The target is a zinicin-like metallopeptidase from Actinomycetes.

Target sequence: MARSRSQRFDALVLEALEPIEQRWHAELTQLDVAVDEVPEVTTTAAEKVVWDDDVVVDANVPLARLVPAGVDRRGLPTRARIVLYRRPLEARARDGTDMADLLHDVLIEQVATYLGLDPDVIEGQ

Starting binder, a nanobody numbered sequentially along its chain: QVQLQESGGGLVQAGGSLRLSCAVSGITFSTYLMYWYRQAPGKQRELVAIIFRSGLKFYADSAKGRFTISRDNTKNTVYLQMDNLKPEDTAVYYCNAMTPSGDYWGQGTQVTVSS

The predicted pose of the binder on its target:
Amino acid sequence: MARSRSQRFDALVLEALEPIEQRWHAELTQLDVAVDEVPEVTTTAAEKVVWDDDVVVDANVPLARLVPAGVDRRGLPTRARIVLYRRPLEARARDGTDMADLLHDVLIEQVATYLGLDPDVIEGQ
Amino acid sequence: QVQLQESGGGLVQAGGSLRLSCAVSGITFSTYLMYWYRQAPGKQRELVAIIFRSGLKFYADSAKGRFTISRDNTKNTVYLQMDNLKPEDTAVYYCNAMTPSGDYWGQGTQVTVSS
Repeated sequence: MARSRSQRFDALVLEALEPIEQRWHAELTQLDVAVDEVPEVTTTAAEKVVWDDDVVVDANVPLARLVPAGVDRRGLPTRARIVLYRRPLEARARDGTDMADLLHDVLIEQVATYLGLDPDVIEGQ
Repeated sequence: QVQLQESGGGLVQAGGSLRLSCAVSGITFSTYLMYWYRQAPGKQRELVAIIFRSGLKFYADSAKGRFTISRDNTKNTVYLQMDNLKPEDTAVYYCNAMTPSGDYWGQGTQVTVSS
């Protein structure tokens, strides 16, 4: 399968997500995962409830962010979402870190934050 | 016999919406991840979205904020709601199930977005 850089990234995210989802599927029914190229700040305050520490950072560069569930401007429920930032993650991986291991660690941290559990519990035995 | 059948494609003006469906038979639908891919002329097939058996959803960057994947396990059907369509969304859209016994693809449904 010929793959662009974006397609290769998506495949690695899927690979990292699958064992987490398999183990935690009942608890993850209301969670989305998405990819953005770079961090953005264009969301309204109502849709972006969080100014807290739900961001995974490396050297002050966001790698991922957990956006909590909430409501849209029509009052309808919105799902929680882990947003992965592709370009920062790729940059970190070129710095000697294996991309698969990096994605696994970031997703474990974000799922742990979502569930309110220790990352070691999410990874399990 | 595994069979995946896409439907819902067509010609639509930019800014419009389409809802694609993929009816699945021959496997235990509720136990597998379901995928939407697309392929534009002269381009590589690319992932659009994945839905896990739990309802966990993954969206590729090209789909964020405009497309919604969903599944109905009682009808053995996966859906792709496509909103605010753009000419660059023009492609054949395929559903896919990757299982231990095989990698199964539908025949595809053409989506054409005119400017």

All structures and binding outcomes here are computational predictions, and none has been measured.

The first variant combines Ser54Thr and Tyr59Val in the binder's CDR2. Ser54 hydrogen-bonds to target Glu21 and rests against His25, while the backbone of Tyr59 pairs with target Val33. In the prediction, the pair appears detrimental to binding. No reliable pose emerges, and the starting design remains the reference. Both replacements branch at the beta carbon and might crowd their sites, but their effects cannot be separated.

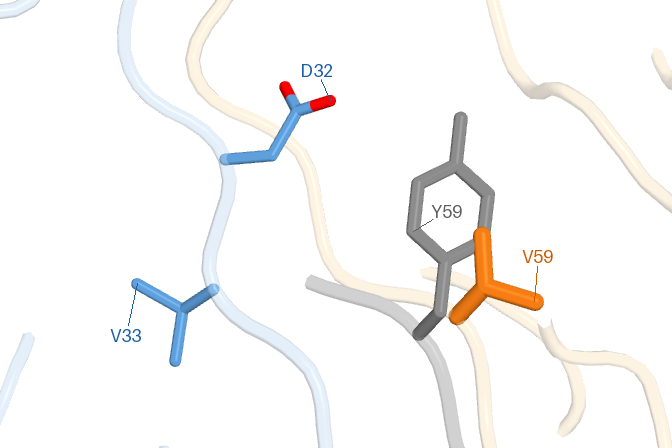
Tyr59Val near target Asp32 and Val33, overlaid on the reference pose, with the old side chain gray, the new one orange and target residues blue. These views use one predicted model apiece and draw its polar contacts as dashes; a bond that most other predictions lack is treated as absent in the text.

Gly55Pro changes a CDR2 residue whose backbone hydrogen-bonds to Arg79 in a target loop. For this change, the model expects binding to fall, and it cannot place the binder with confidence. Glycine adopts backbone angles that proline cannot, so the loop probably loses a shape it needs.

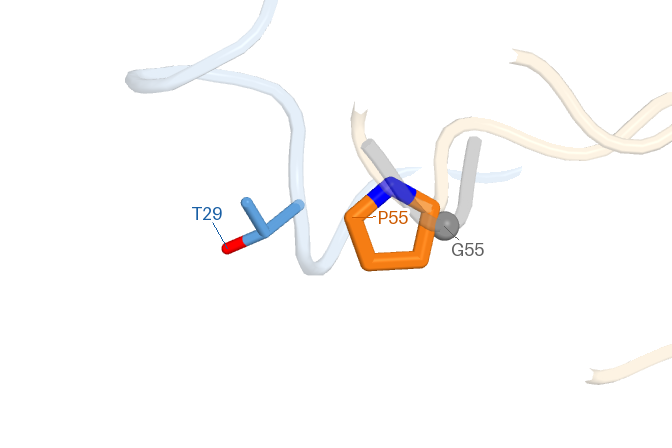
Gly55Pro beside target Thr29.

Binder Phe58, also in CDR2, lies between Asp10 and Val13 of a target helix and Val33 and Val35 of a target strand. With Phe58His under evaluation, the result is a looser predicted binder than the reference. Its pose is uncertain. Histidine keeps a flat ring but is smaller and more polar, which likely suits this valine-lined site poorly.

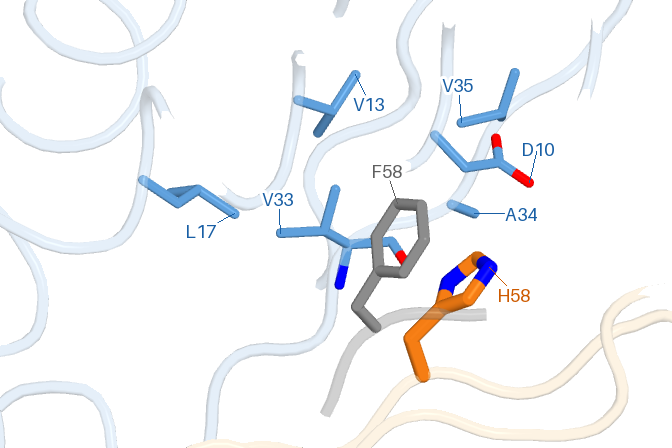
Phe58His among target Asp10, Val13, Val33 and Val35.

Ile50Phe and Phe52Asn alter CDR2 residues that lean on the target helix, at Leu14 and Glu21 respectively. Once both are made, the binder is predicted to grip the target more loosely than the reference does. No dependable complex forms. Extra bulk at position 50 or loss of the ring at 52 could spoil the fit.

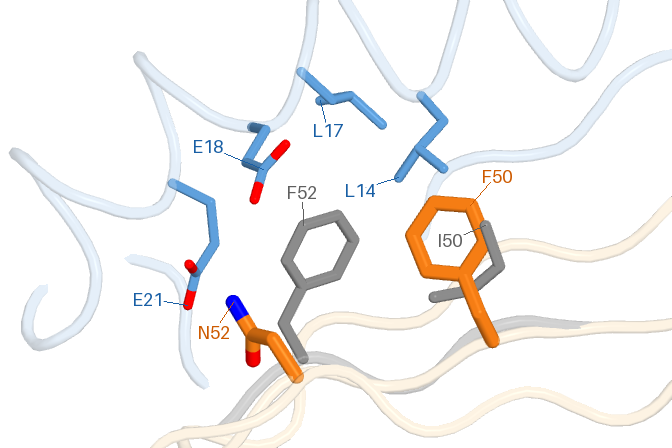
Ile50Phe and Phe52Asn near target Leu14, Leu17, Glu18 and Glu21, overlaid on the reference pose.

The next variant pairs Arg53Thr with Phe58Met. In CDR2, Arg53 only grazes target Glu21, Gln22 and His25, whereas Phe58 sits among Asp10, Val13, Val33 and Val35. The variant's modelled engagement with the target likely fades, and its placement is unresolved. Methionine is hydrophobic but may not fill the site as a rigid ring does; the threonine could also contribute.

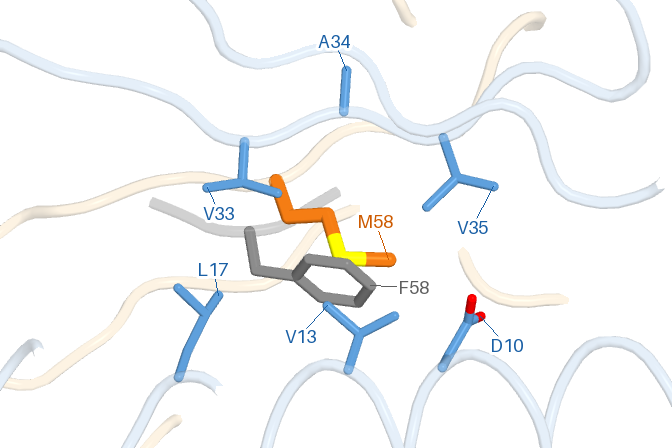
Phe58Met among target Asp10, Val13, Val33 and Val35.

Arg53Pro replaces the same lightly engaged arginine on its own. Applied to this binder, it yields a much tighter predicted binder and becomes the reference. Pro53 only brushes target Glu21 and His25, but contacts shift around it. Binder Lys57 gains backbone pairing with target Leu31, Tyr59 meets Ala34, and Leu56 trades Leu31 for Leu28. Framework Lys64 loses its contact and salt bridge with target Asp36. Proline plausibly holds CDR2 in a shape that fits the target strand.

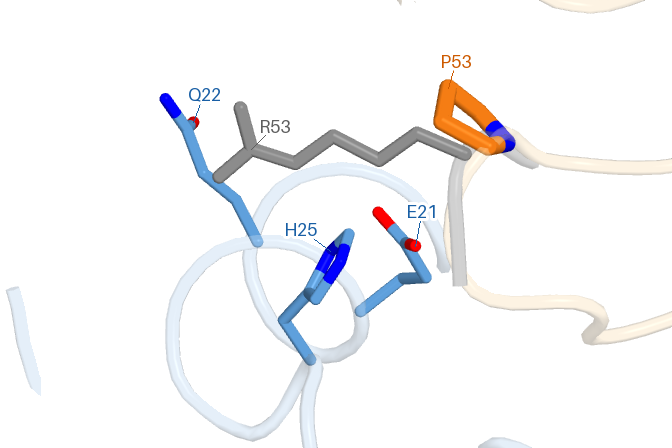
Arg53Pro near target Glu21, Gln22 and His25.

Lys57Glu and Phe58Thr change adjacent CDR2 residues. Lys57 pairs through its backbone with target Leu31 and Val33 and lies against the like-charged Arg79, while Phe58 now touches target Leu14 as well. Together they appear strongly detrimental to predicted binding, leaving no credible pose. Glutamate might complement Arg79, but it would also be near the acidic target Asp32, and threonine probably leaves much of the ring's space empty.

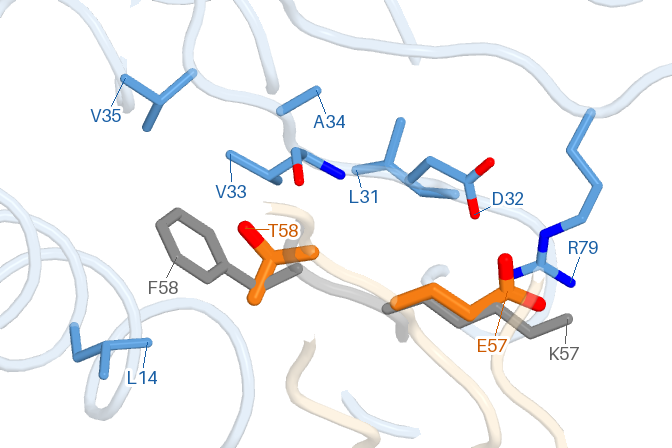
Lys57Glu and Phe58Thr near target Leu14, Leu31 to Val35 and Arg79, overlaid on the reference pose.

Leu33Tyr, in CDR1, accompanies Phe52Ile. Binder Leu33 scarcely reaches target Glu18, while Phe52 now spreads over Leu14, Leu17, Glu18 and Glu21. For this pair, the model expects binding to fall steeply and offers no settled pose. Isoleucine may cover the helix less well than a flat ring, or the larger tyrosine may crowd the interface edge.

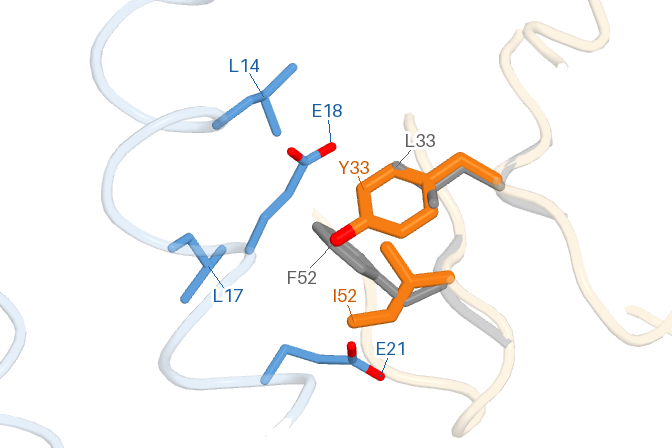
Leu33Tyr and Phe52Ile near target Leu14, Leu17, Glu18 and Glu21, overlaid on the reference pose.

Phe58Asn replaces the ring between the target's helix and strand, and Thr99Ser changes a CDR3 residue with no persistent target contact. The resulting binder is predicted to be far looser than the reference, with no trustworthy placement. A small polar amide among the target's valines and Leu14 is the likelier cause, though it is not tested alone.

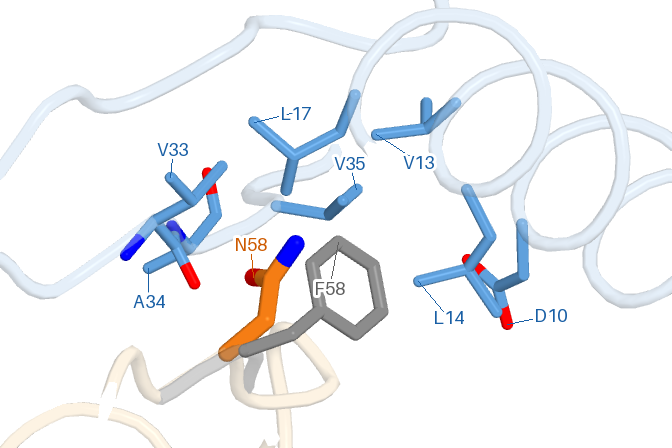
Phe58Asn near target Val13, Leu14, Val33 and Val35, overlaid on the reference pose.

Phe52Pro and Phe58Tyr change the binder's rings on either side of target Leu14. Once they are made, the binder is expected to grip the target much more loosely. The model finds no convincing arrangement. Proline removes a broad surface and restricts the backbone, while tyrosine adds a hydroxyl to a largely nonpolar site, so either could be responsible.

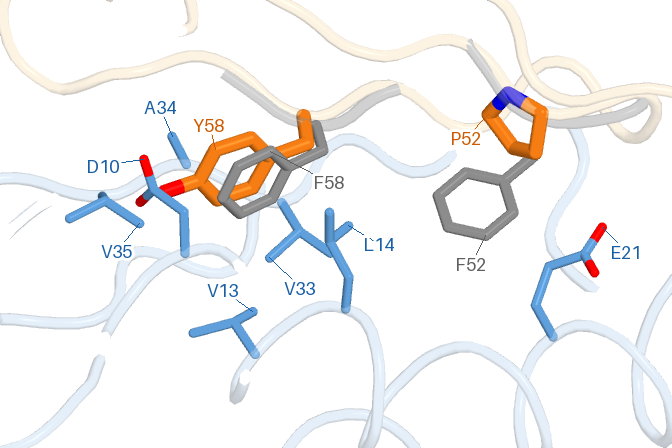
Phe52Pro and Phe58Tyr near target Val13, Leu14, Glu21, Val33 and Val35, overlaid on the reference pose.

Leu33Phe and Phe58Lys alter the binder's marginal contact with target Glu18 and its broad contact between helix and strand. This variant's predicted engagement fades sharply, and its pose is undetermined. Although target Asp10 is nearby, burying a lysine charge among valines is probably costly. The part played by Leu33Phe is unknown.

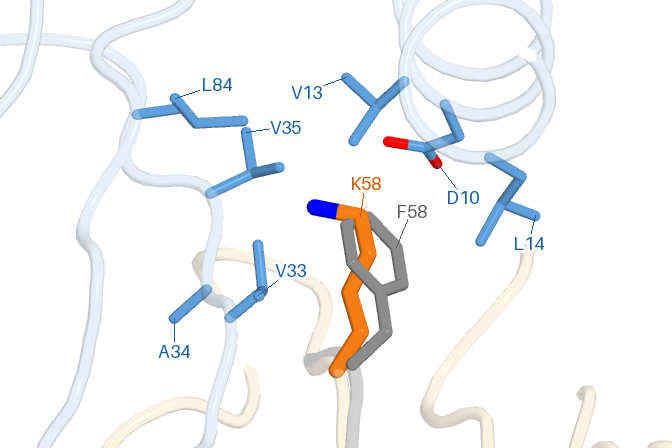
Phe58Lys near target Asp10, Val13, Leu14, Val33 and Val35, overlaid on the reference pose.

Tyr59Arg replaces a residue that now lies against target Asp32 and Ala34 and pairs through its backbone with Val33 and Val35. It yields a looser predicted binder than the reference. Arg59 forms a salt bridge with Asp32 and keeps the Val33 pairing, and binder Leu56 regains target Leu31, but the Ala34 contact and Val35 pairing disappear. The new charge pair apparently does not repay the loss of close fit along the strand.

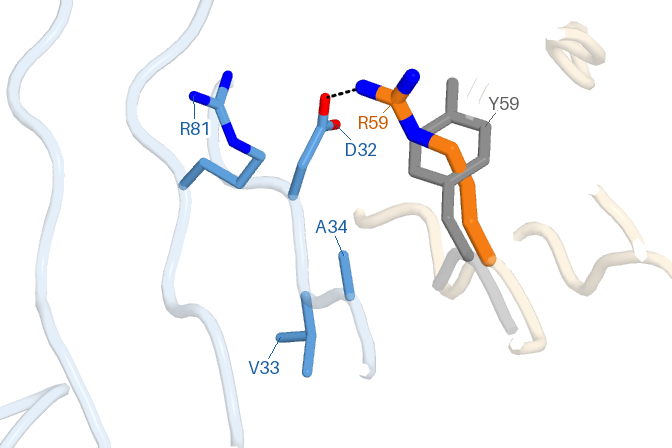
Tyr59Arg near target Asp32, Val33, Ala34 and Arg81.

Lys57Arg comes with Gly102Ser. Lys57 pairs with target Leu31 and Val33 and adjoins Arg79, while Gly102, in CDR3, has no lasting target contact. The combination appears highly beneficial to predicted binding and is carried forward as the reference. Arg57 keeps the backbone bonds and, though still close to Arg79, now rests on target Asp32 and forms a salt bridge with it. Ser102 makes no steady contact. The guanidinium group's reach to Asp32 is the plausible explanation, but neither change is isolated.

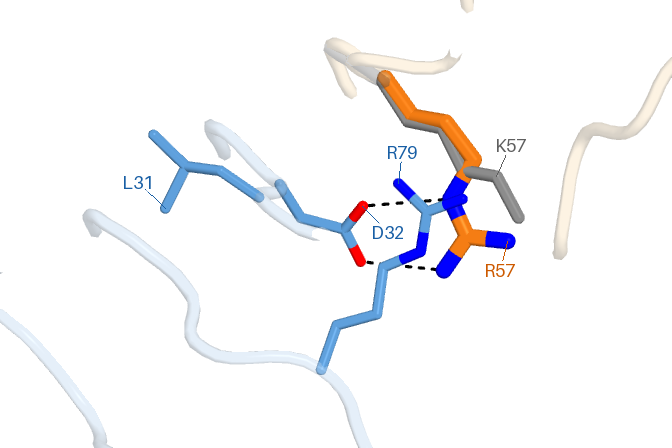
Lys57Arg near target Leu31, Asp32 and Arg79.

Arg57Val replaces that arginine, which engages target Leu31, Asp32, Val33 and Arg79. The model expects binding to fall greatly and cannot dock the variant reliably. Valine is generally comfortable in a strand, but it is short and uncharged, which suggests that this position needs a long basic side chain as well as backbone pairing.

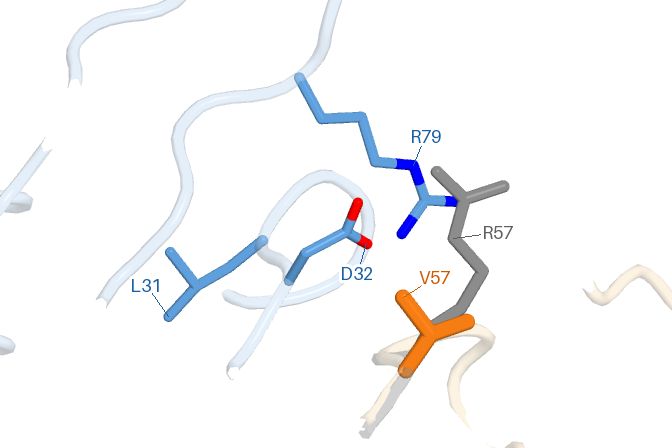
Arg57Val near target Leu31, Asp32 and Arg79, overlaid on the reference pose.

Thr31Asp changes a binder CDR1 residue that makes no regular contact with the target. The resulting binder is predicted to be about as tight as the reference, which is retained. Binder Asp31 likewise stays clear of the target, so its charge presumably matters little.

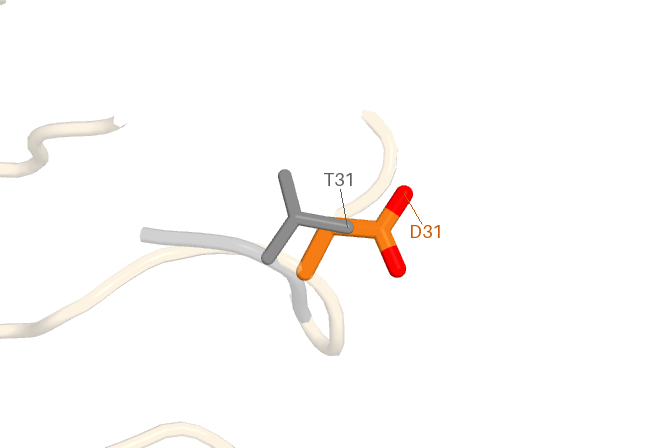
Thr31Asp, with no target residue close enough to be drawn.

Leu56Gln and Arg57Gly are made together. Binder Leu56 nestles among target Leu17, Glu21, Leu28 and Leu31, and Arg57 bridges to Asp32. With both changes, the binder is predicted to hold the target far more loosely, and no clear pose remains. Glutamine brings a polar group to a leucine cluster, and glycine removes the salt bridge and may loosen the paired backbone.

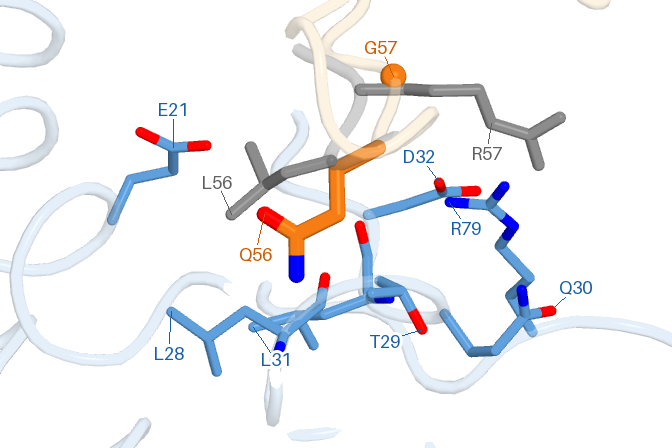
Leu56Gln and Arg57Gly near target Glu21, Leu28, Leu31, Asp32 and Arg79, overlaid on the reference pose.

Phe52Val is combined with Tyr59Phe. Binder Phe52 covers target Leu14, Leu17 and Glu21, and Tyr59 runs along the strand from Asp32 to Val35. The variant's modelled engagement fades markedly, without a reliable pose. Valine's reduced coverage of the helix seems the larger disturbance, but loss of the tyrosine hydroxyl cannot be excluded.

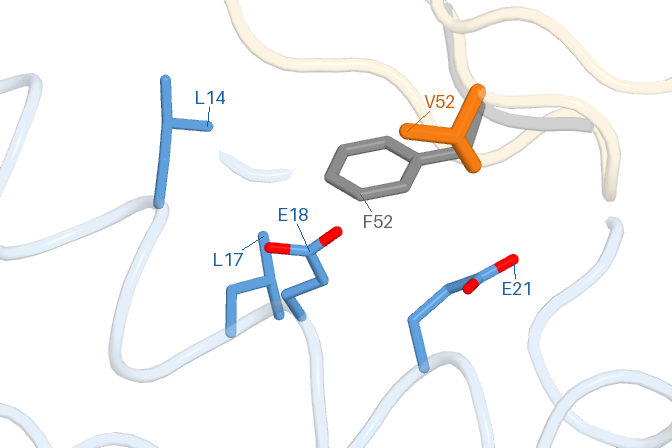
Phe52Val near target Leu14, Leu17, Glu18 and Glu21, overlaid on the reference pose.

Ile50Phe returns alongside Ser54Asn. Binder Ile50 touches target Leu14, while Ser54 hydrogen-bonds to Glu21 through both backbone and side chain and abuts His25. The pair yields a much looser predicted binder whose position is uncertain. Both replacements are larger, so crowding at Leu14 or disturbed hydrogen-bond geometry at Glu21 could explain it.

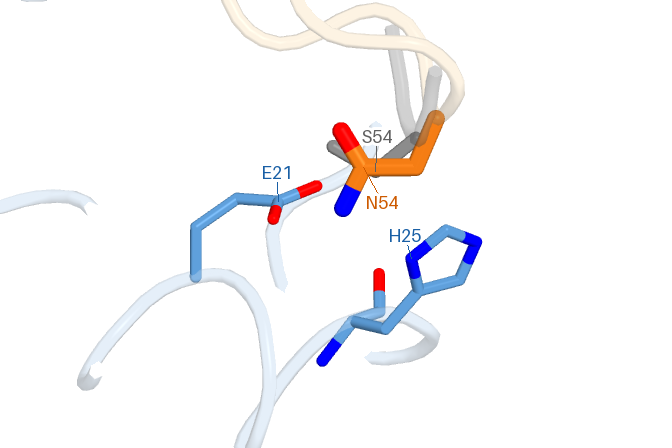
Ser54Asn near target Glu21 and His25, overlaid on the reference pose.

Phe52Ile and Arg57Ile replace the binder's ring over target Leu14, Leu17 and Glu21 and its salt-bridge partner for Asp32. They appear severely detrimental to predicted binding, and no secure pose is found. This agrees with the earlier variants that put branched aliphatic residues at either position, which probably lack the necessary surface at 52 and charge at 57.

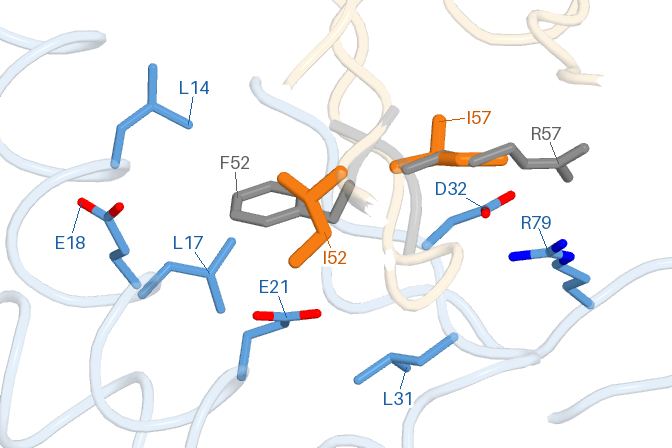
Phe52Ile and Arg57Ile near target Leu14, Leu17, Glu21, Asp32 and Arg79, overlaid on the reference pose.

The best design overall carries Arg53Pro, Lys57Arg and Gly102Ser. It is predicted to bind far better than the starting nanobody, with a confidently modelled interface.

Final sequence: QVQLQESGGGLVQAGGSLRLSCAVSGITFSTYLMYWYRQAPGKQRELVAIIFPSGLRFYADSAKGRFTISRDNTKNTVYLQMDNLKPEDTAVYYCNAMTPSSDYWGQGTQVTVSS

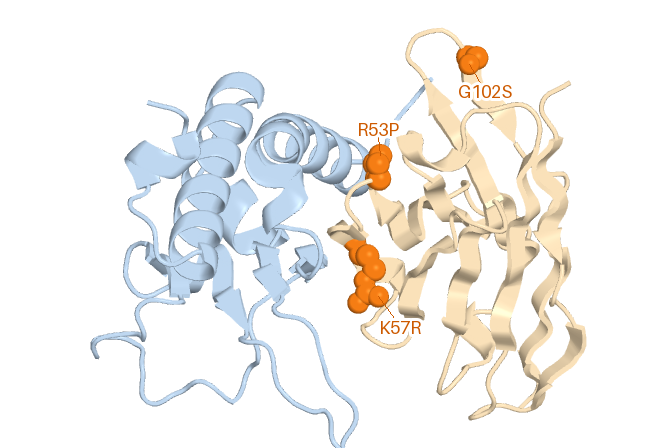
The final complex, with the target pale blue, the binder pale orange and side chains that differ from the start shown as orange spheres.

The predictions favor a binder whose CDR2 pairs backbone to backbone with the target strand from Leu31 to Val35 while covering the neighboring helix. Along the strand, they favor arginine at binder position 57 to reach target Asp32, phenylalanine at 58 to fill the nonpolar space between helix and strand, and tyrosine at 59 against Ala34. Proline at 53 and glycine at 55 appear to support the loop's shape. On the helix side, the favored design keeps Ile50, Phe52 and Leu56 against the target's leucines and a small Ser54 bonded to Glu21, although these positions were changed only in combinations.

The predictions argue against proline at 55, a short uncharged residue at 57, and trading strand fit for a salt bridge at 59. Every variant replacing Phe52 or Phe58 is also predicted to bind less well, though only Phe58His isolates such a change. Binder position 31, away from the interface, accepts aspartate with no predicted gain.